# Minibinder substitutions at the strand surface of a DUF2845 protein

The binder covered a surface of a DUF2845 domain-containing protein from Betaproteobacteria, formed mostly by β-strands and mixing glycines, hydrophobic side chains and charged groups. The starting 82-residue minibinder met it with helices 1 and 2 and an N-terminal loop.

Target sequence: MLKKYAAAVIMTAICSLSNAQAAPNQAPVKGGLCYGTPQALNCEHLGKVTVKEIYEKGWRVVAYVKEGPNTVTVVIEEQR

Starting binder sequence: DDNVLPSANLTPREMRRPFRVVDQYIERLEAGGNPSPEKIDIAESLAERLEVRVKRFRPPYRRYFRRRLRRLYRKIRRLRAQ

The two are predicted to dock like this:
Amino acid sequence: MLKKYAAAVIMTAICSLSNAQAAPNQAPVKGGLCYGTPQALNCEHLGKVTVKEIYEKGWRVVAYVKEGPNTVTVVIEEQR
Amino acid sequence: DDNVLPSANLTPREMRRPFRVVDQYIERLEAGGNPSPEKIDIAESLAERLEVRVKRFRPPYRRYFRRRLRRLYRKIRRLRAQ
Repeated sequence: MLKKYAAAVIMTAICSLSNAQAAPNQAPVKGGLCYGTPQALNCEHLGKVTVKEIYEKGWRVVAYVKEGPNTVTVVIEEQR
Repeated sequence: DDNVLPSANLTPREMRRPFRVVDQYIERLEAGGNPSPEKIDIAESLAERLEVRVKRFRPPYRRYFRRRLRRLYRKIRRLRAQ
């Protein structure tokens, strides 16, 4: 007589609390630094690229720091 | 994607601005609230790229920047806990 009550309660509570269904091993998106001239940057993850090529490869520029007259450091992020 | 080593050869003085930019990136995530997991992953990846460079410094500079890195990682850890 009491058996049918207990099954419904347990099932509801367990589903609400667990996030074990998440995919914990997804490869994280990356950031990187580039150094060089605005026309020719050496970028982590991408190698030698222009700014245009950064965007073509699915990354974007999020910060830009002038280091000297012709040199910059650029912060890039991967997009998914 | 191969490592591009010219940026890995920054002096401690040259490192100050890139470090500040990454710190500001993380501060903007904190100020905006509820950053996406992807933005937090990027912040951590950037901190790791700074760490690779800092490990090559001589002890006085290395100790200084390691303290700064611990702060960045603490901020990132806080963002993940939200």

All structures and changes in binding described here were computational predictions, and none was checked by experiment. Each design was made from, and compared with, the best one so far, called the incumbent. Residues belong to the binder unless assigned to the target.

## Helix 2 near target Val29

Design 1, with E38S and I42L, was much less likely to bind, by the model. Glu38 and Ile42 had both rested against target Val29, and Ile42 also met target Glu77. The variant could not be placed reliably, leaving the role of each substitution unclear.

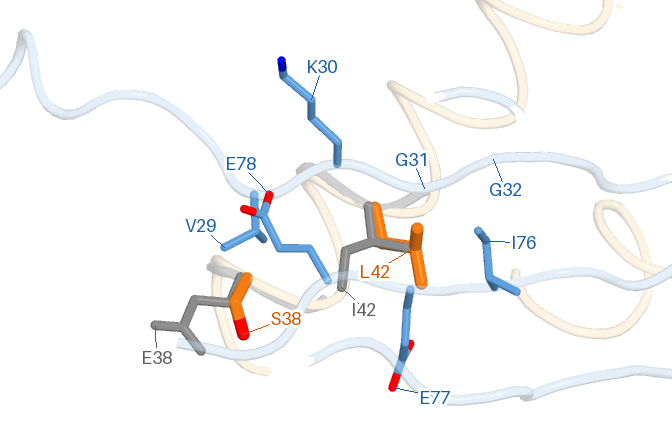
I42L and E38S are laid onto the earlier pose near target Val29 and Glu77, with old side chains gray, new ones orange and target residues blue. Throughout, dashed lines are the polar contacts of just the one model drawn; the text goes by what most predictions agree on, which may be fewer bonds.

D41E and I42V left design 2 about as likely to bind as the incumbent, by the model. Val42 kept the isoleucine's contacts. The longer Glu41 still touched target Pro28, and added a hydrogen bond to the target Val29 backbone and a salt bridge with target Arg80. These brought no net gain, and the starting design remained the incumbent.

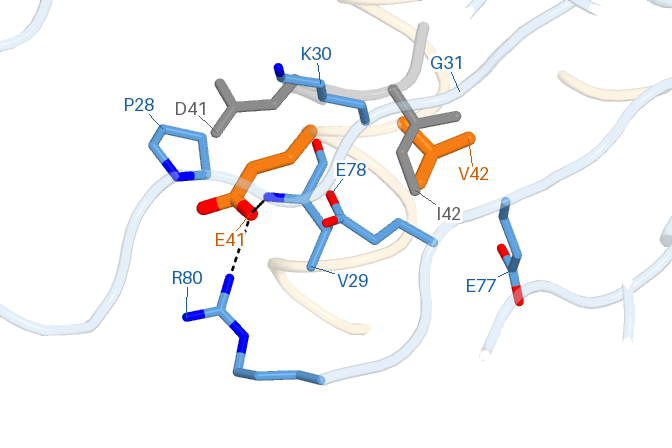
I42V and D41E are shown with target Pro28, Val29, Glu77 and Arg80.

## The two helices and the N-terminal loop

The model rated design 3, carrying D1N, V4M, Y25F and I42Y, far less likely to bind. It found no dependable binding position. Phenylalanine lacks the hydroxyl with which Tyr25 had hydrogen-bonded to target Glu77, and tyrosine at 42 may have been too bulky, but neither effect was isolated.

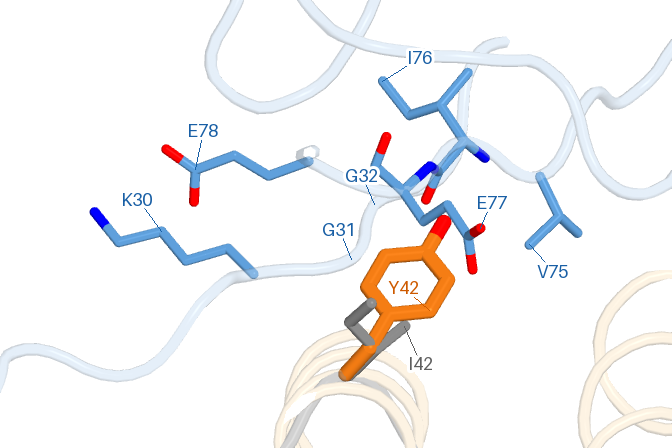
I42Y is laid onto the earlier pose beside target Gly31, Val75 and Glu77.

Design 4 combined S7W, E14V, V21W and D41V and was less likely to bind, by the model. Its placement was uncertain. Ser7 and Glu14 had only skimmed the target, whereas Asp41 had touched target Pro28 and Val21 had lain against target Val65 and Val75. Tryptophan may have overfilled the space at 21.

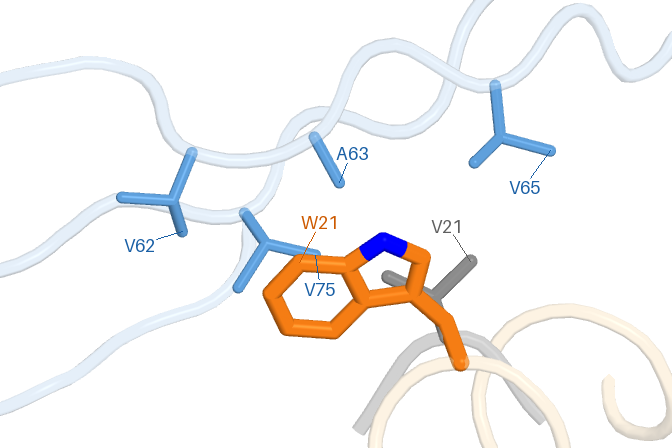
V21W is shown with target Val62, Ala63, Val65 and Val75.

With S45L and L46F, design 5 became much less likely to bind in the model. Ser45 had hydrogen-bonded to the target Gly31 backbone, and Leu46 had covered target Gly31, Gly32 and Val75. No reliable complex emerged. Glycines let a helix approach closely, so a larger residue at 45 or a rigid ring at 46 may have held it away.

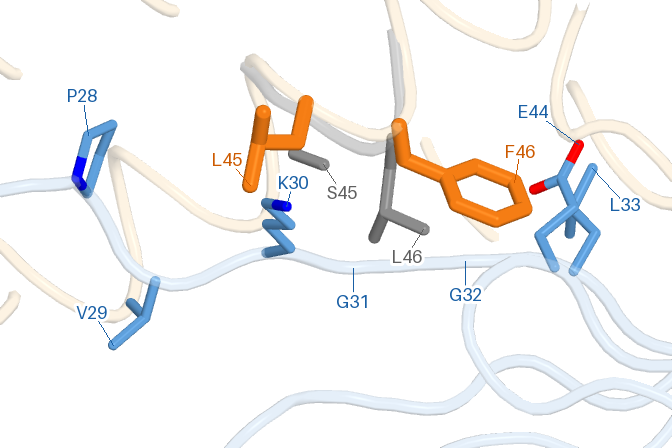
L46F and S45L are laid onto the earlier pose over target Lys30, Gly31 and Gly32.

V4I and R53M made design 6 less likely to bind, according to the model. Val4 had touched target Asn42 and Gly47, while Arg53 had met target Leu33 and formed a salt bridge with target Glu44. Methionine cannot supply that charge, although the uncertain placement left the cause open.

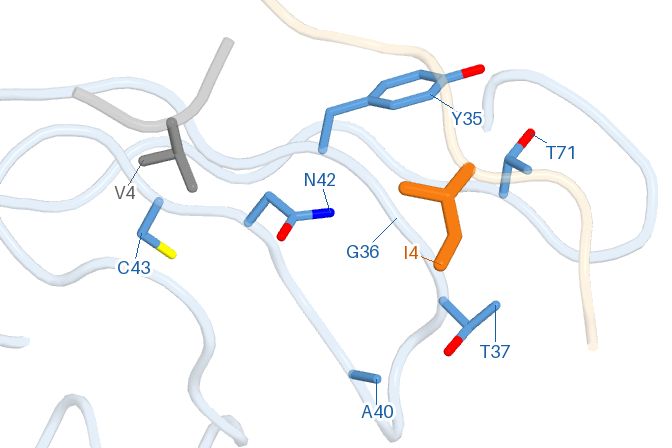
V4I is laid onto the earlier pose near target Tyr35, Asn42 and Cys43.

Design 7 introduced Y25R, R28L, I42P and R53V, and the model judged it far less likely to bind. It had no trustworthy bound arrangement. The substitutions removed the Tyr25 ring from target Val62 and the Arg53 charge from target Glu44, and proline probably distorted helix 2.

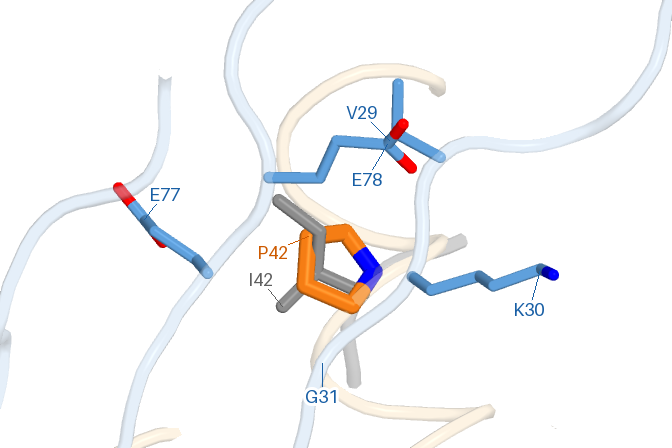
I42P is laid onto the earlier pose near target Val29, Gly31 and Glu77.

For design 8, E38G and L50F gave a binder much less likely to bind, by the model. Glu38 had contacted target Val29, and Leu50 had grazed target Leu33. The variant's position was unresolved. Glycine, like the serine tried earlier at 38, supports a helix poorly, which may have contributed.

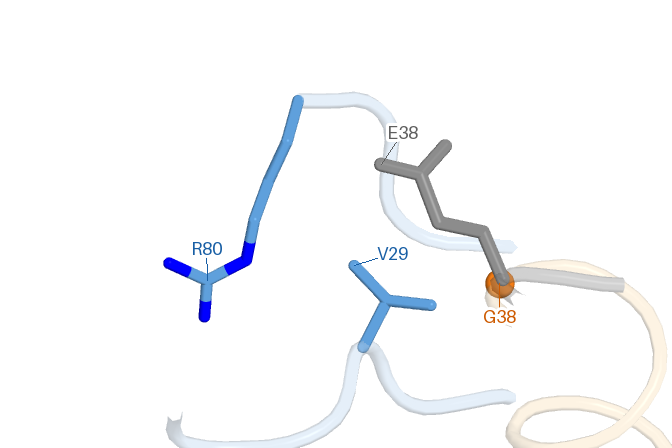
E38G is laid onto the earlier pose with target Val29 and Arg80.

## Helix faces over the target strands

Design 9, with V21A and E38A, was more likely to bind, by the model, and became the incumbent. Ala21 only brushed target Val65 and Val75, and Ala38 made no consistent contact. The binder shifted, and Arg17 gained contact with target Glu67 and a hydrogen bond to target Thr73. Asp41, Ile42 and Ser45 lost their respective contacts with target Pro28, Glu77 and Lys30. A smaller residue at 21 may have let helix 1 settle differently while Ala38 preserved helix 2, but the substitutions were not tested separately.

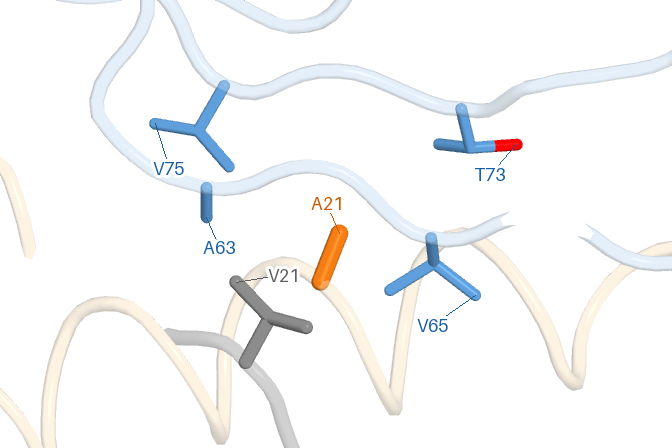
V21A is shown with target Ala63, Val65, Thr73 and Val75.

The model found design 10, bearing V22K and I42F, much less likely to bind. In the incumbent, Val22 lay against target Leu33, and Ile42 against target Lys30 and Gly31. The variant could not be positioned with confidence. A charge beside the leucine and a ring against the glycine were both plausible liabilities.

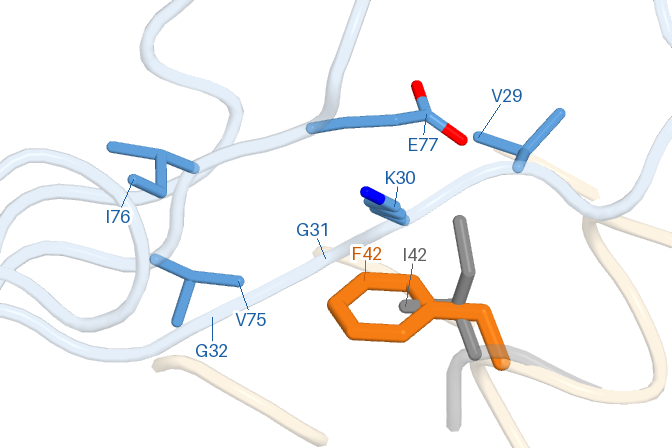
I42F is shown with target Lys30, Gly31, Gly32 and Val75.

D2N and Y64R made design 11 more likely to bind in the model, and both were carried forward. Neither position, one in the N-terminal loop and the other in helix 3, contacted the target consistently before or after. Leu46 gained contact with target Val75, but the contacts did not explain how the substitutions acted.

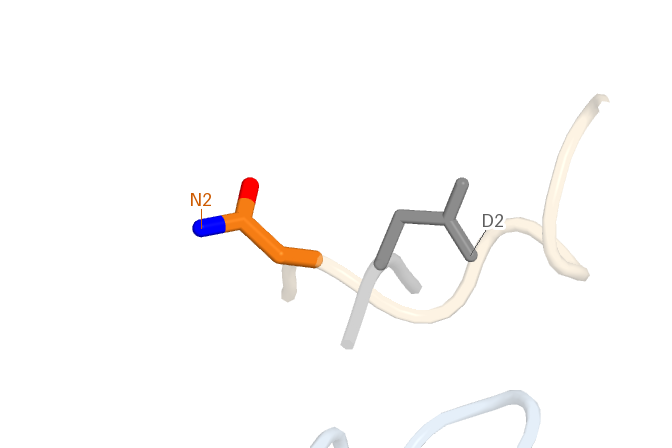
D2N is shown with the old binder laid onto the new pose and no target residue close enough to draw.

Design 12 added P18A, K39R, L46M and R53Q; by the model it was more likely to bind, and it replaced the incumbent. Met46 kept the contacts with target Gly32 and Val75 and also reached target Leu33, suggesting that a flexible chain suited this patch. Arg39 retained the salt bridge to target Glu77 and added contact with target Pro28, despite lying near the like-charged target Arg60.

Ala18 touched target Tyr35 and Thr73 more lightly than proline had. Gln53 made no steady contact, but Arg53 had already lost its salt bridge. Elsewhere, Arg49 gained a hydrogen bond to the target Gly31 backbone and Leu50 closed onto target Leu33, while Arg17 lost some contact with target Thr71 and Thr73. No single substitution could be credited.

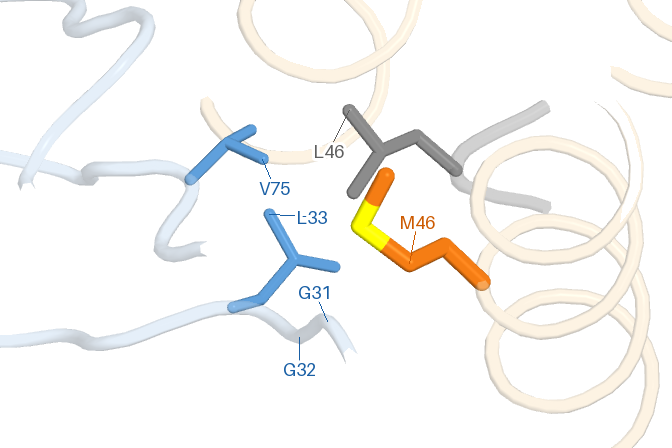
L46M is shown with target Gly31, Gly32, Leu33 and Val75.

N3Y, R17N, Y25P and L50I left design 13 far less likely to bind, by the model. No convincing complex was obtained. Asparagine could not reproduce the salt bridge from Arg17 to target Glu67. Proline removed the Tyr25 contacts with target Val62, Val75 and Glu77 and probably disrupted helix 1.

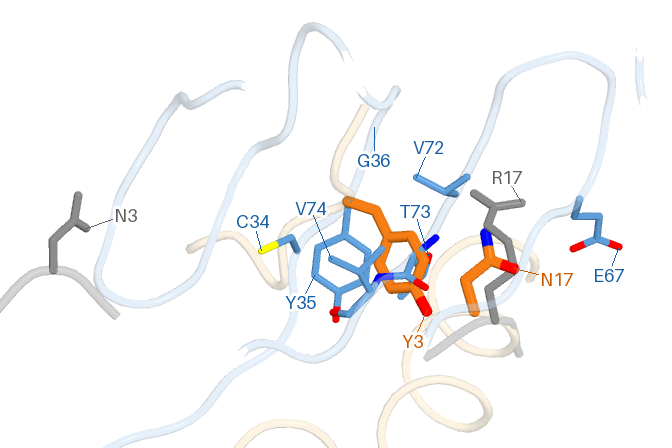
N3Y and R17N are laid onto the earlier pose near target Tyr35, Glu67 and Thr73.

## The loops and the start of helix 1

Design 14, with V4P and P59G, was rated less likely to bind by the model. Val4 had rested on target Glu44, which Pro4 only grazed, and position 59 had no steady contact in either form. The hydrogen bond from Arg49 to target Gly31 was also lost.

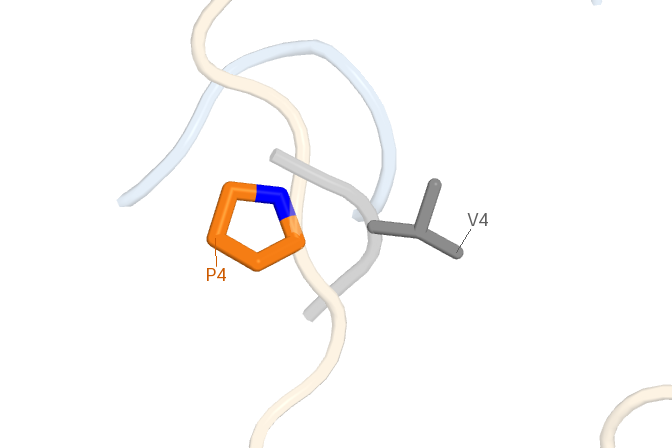
V4P is shown with the old binder laid onto the new pose and no target residue near enough to draw.

In the model, A8V and E14T made design 15 much less likely to bind. Neither original residue had engaged the target steadily, whereas Thr14 lay against target Tyr35 and Val8 brushed it. Ile42 gained contact with target Val29, and Arg39 lost contact with target Pro28. These small changes did not account for so large a decline.

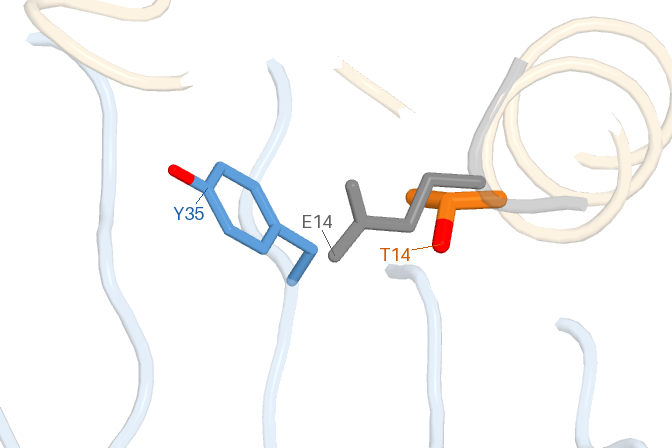
E14T is shown beside target Tyr35.

Design 16 paired V4P with E14T and was less likely to bind, by the model. Pro4 lost the contact with target Glu44, while Thr14 again met target Tyr35. Pro6 and Arg17 gained contacts with target Asn42 and Thr71, respectively. The Arg49 hydrogen bond disappeared in both V4P designs, suggesting that the loop influenced how helix 2 sat.

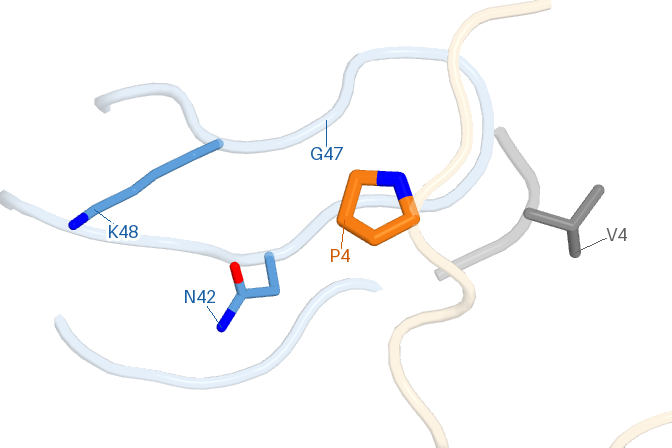
V4P is shown with the old binder laid onto the new pose, near target Asn42, Gly47 and Lys48.

## The interface as a whole

Design 12 was the best overall and, by the model, far more likely to bind than the start, with a confidently predicted interface. It carried D2N, P18A, V21A, E38A, K39R, L46M, R53Q and Y64R.

Final binder sequence: DNNVLPSANLTPREMRRAFRAVDQYIERLEAGGNPSPARIDIAESMAERLEVQVKRFRPPYRRRFRRRLRRLYRKIRRLRAQ

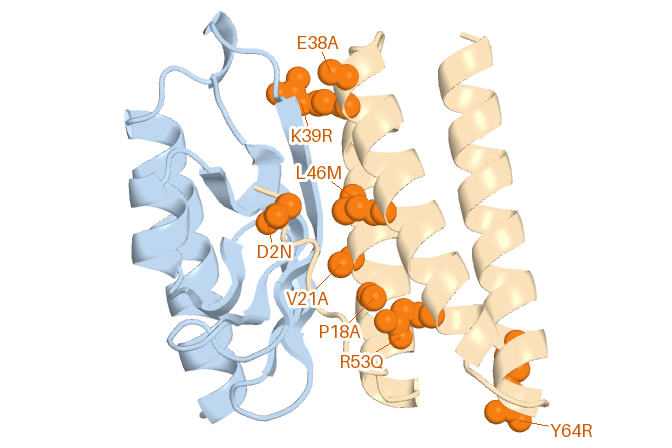
The whole final complex is shown with the target pale blue, the binder pale orange and side chains that differ from the start as orange spheres.

The predictions favored aliphatic side chains over the target's glycines and nearby hydrophobic residues: Ile42 against target Gly31, Met46 across target Gly32, Leu33 and Val75, and Val22 and Leu50 on target Leu33. Tyr25 supplied a ring for target Val62 and Val75 and a hydroxyl for target Glu77. Arginines matched the target's acids, with Arg17 and Arg20 at target Glu67, Arg39 at target Glu77 and Arg49 at target Glu44. Gln24, Arg28 and Arg49 hydrogen-bonded to the target backbone, while Val4 and Leu10 held the loop against target Glu44 and Tyr35.

The predictions also favored alanine at 21 and 38 and a β-branched aliphatic residue at 42. They disfavored designs with rings at 21, 42 or 46, lysine at 22, threonine or valine at 14, new prolines in the contacting helices, or replacements for Val4, Arg17 or Tyr25. Because substitutions always came in groups, these preferences remained inferences, and added contacts alone did not make predicted binding more likely.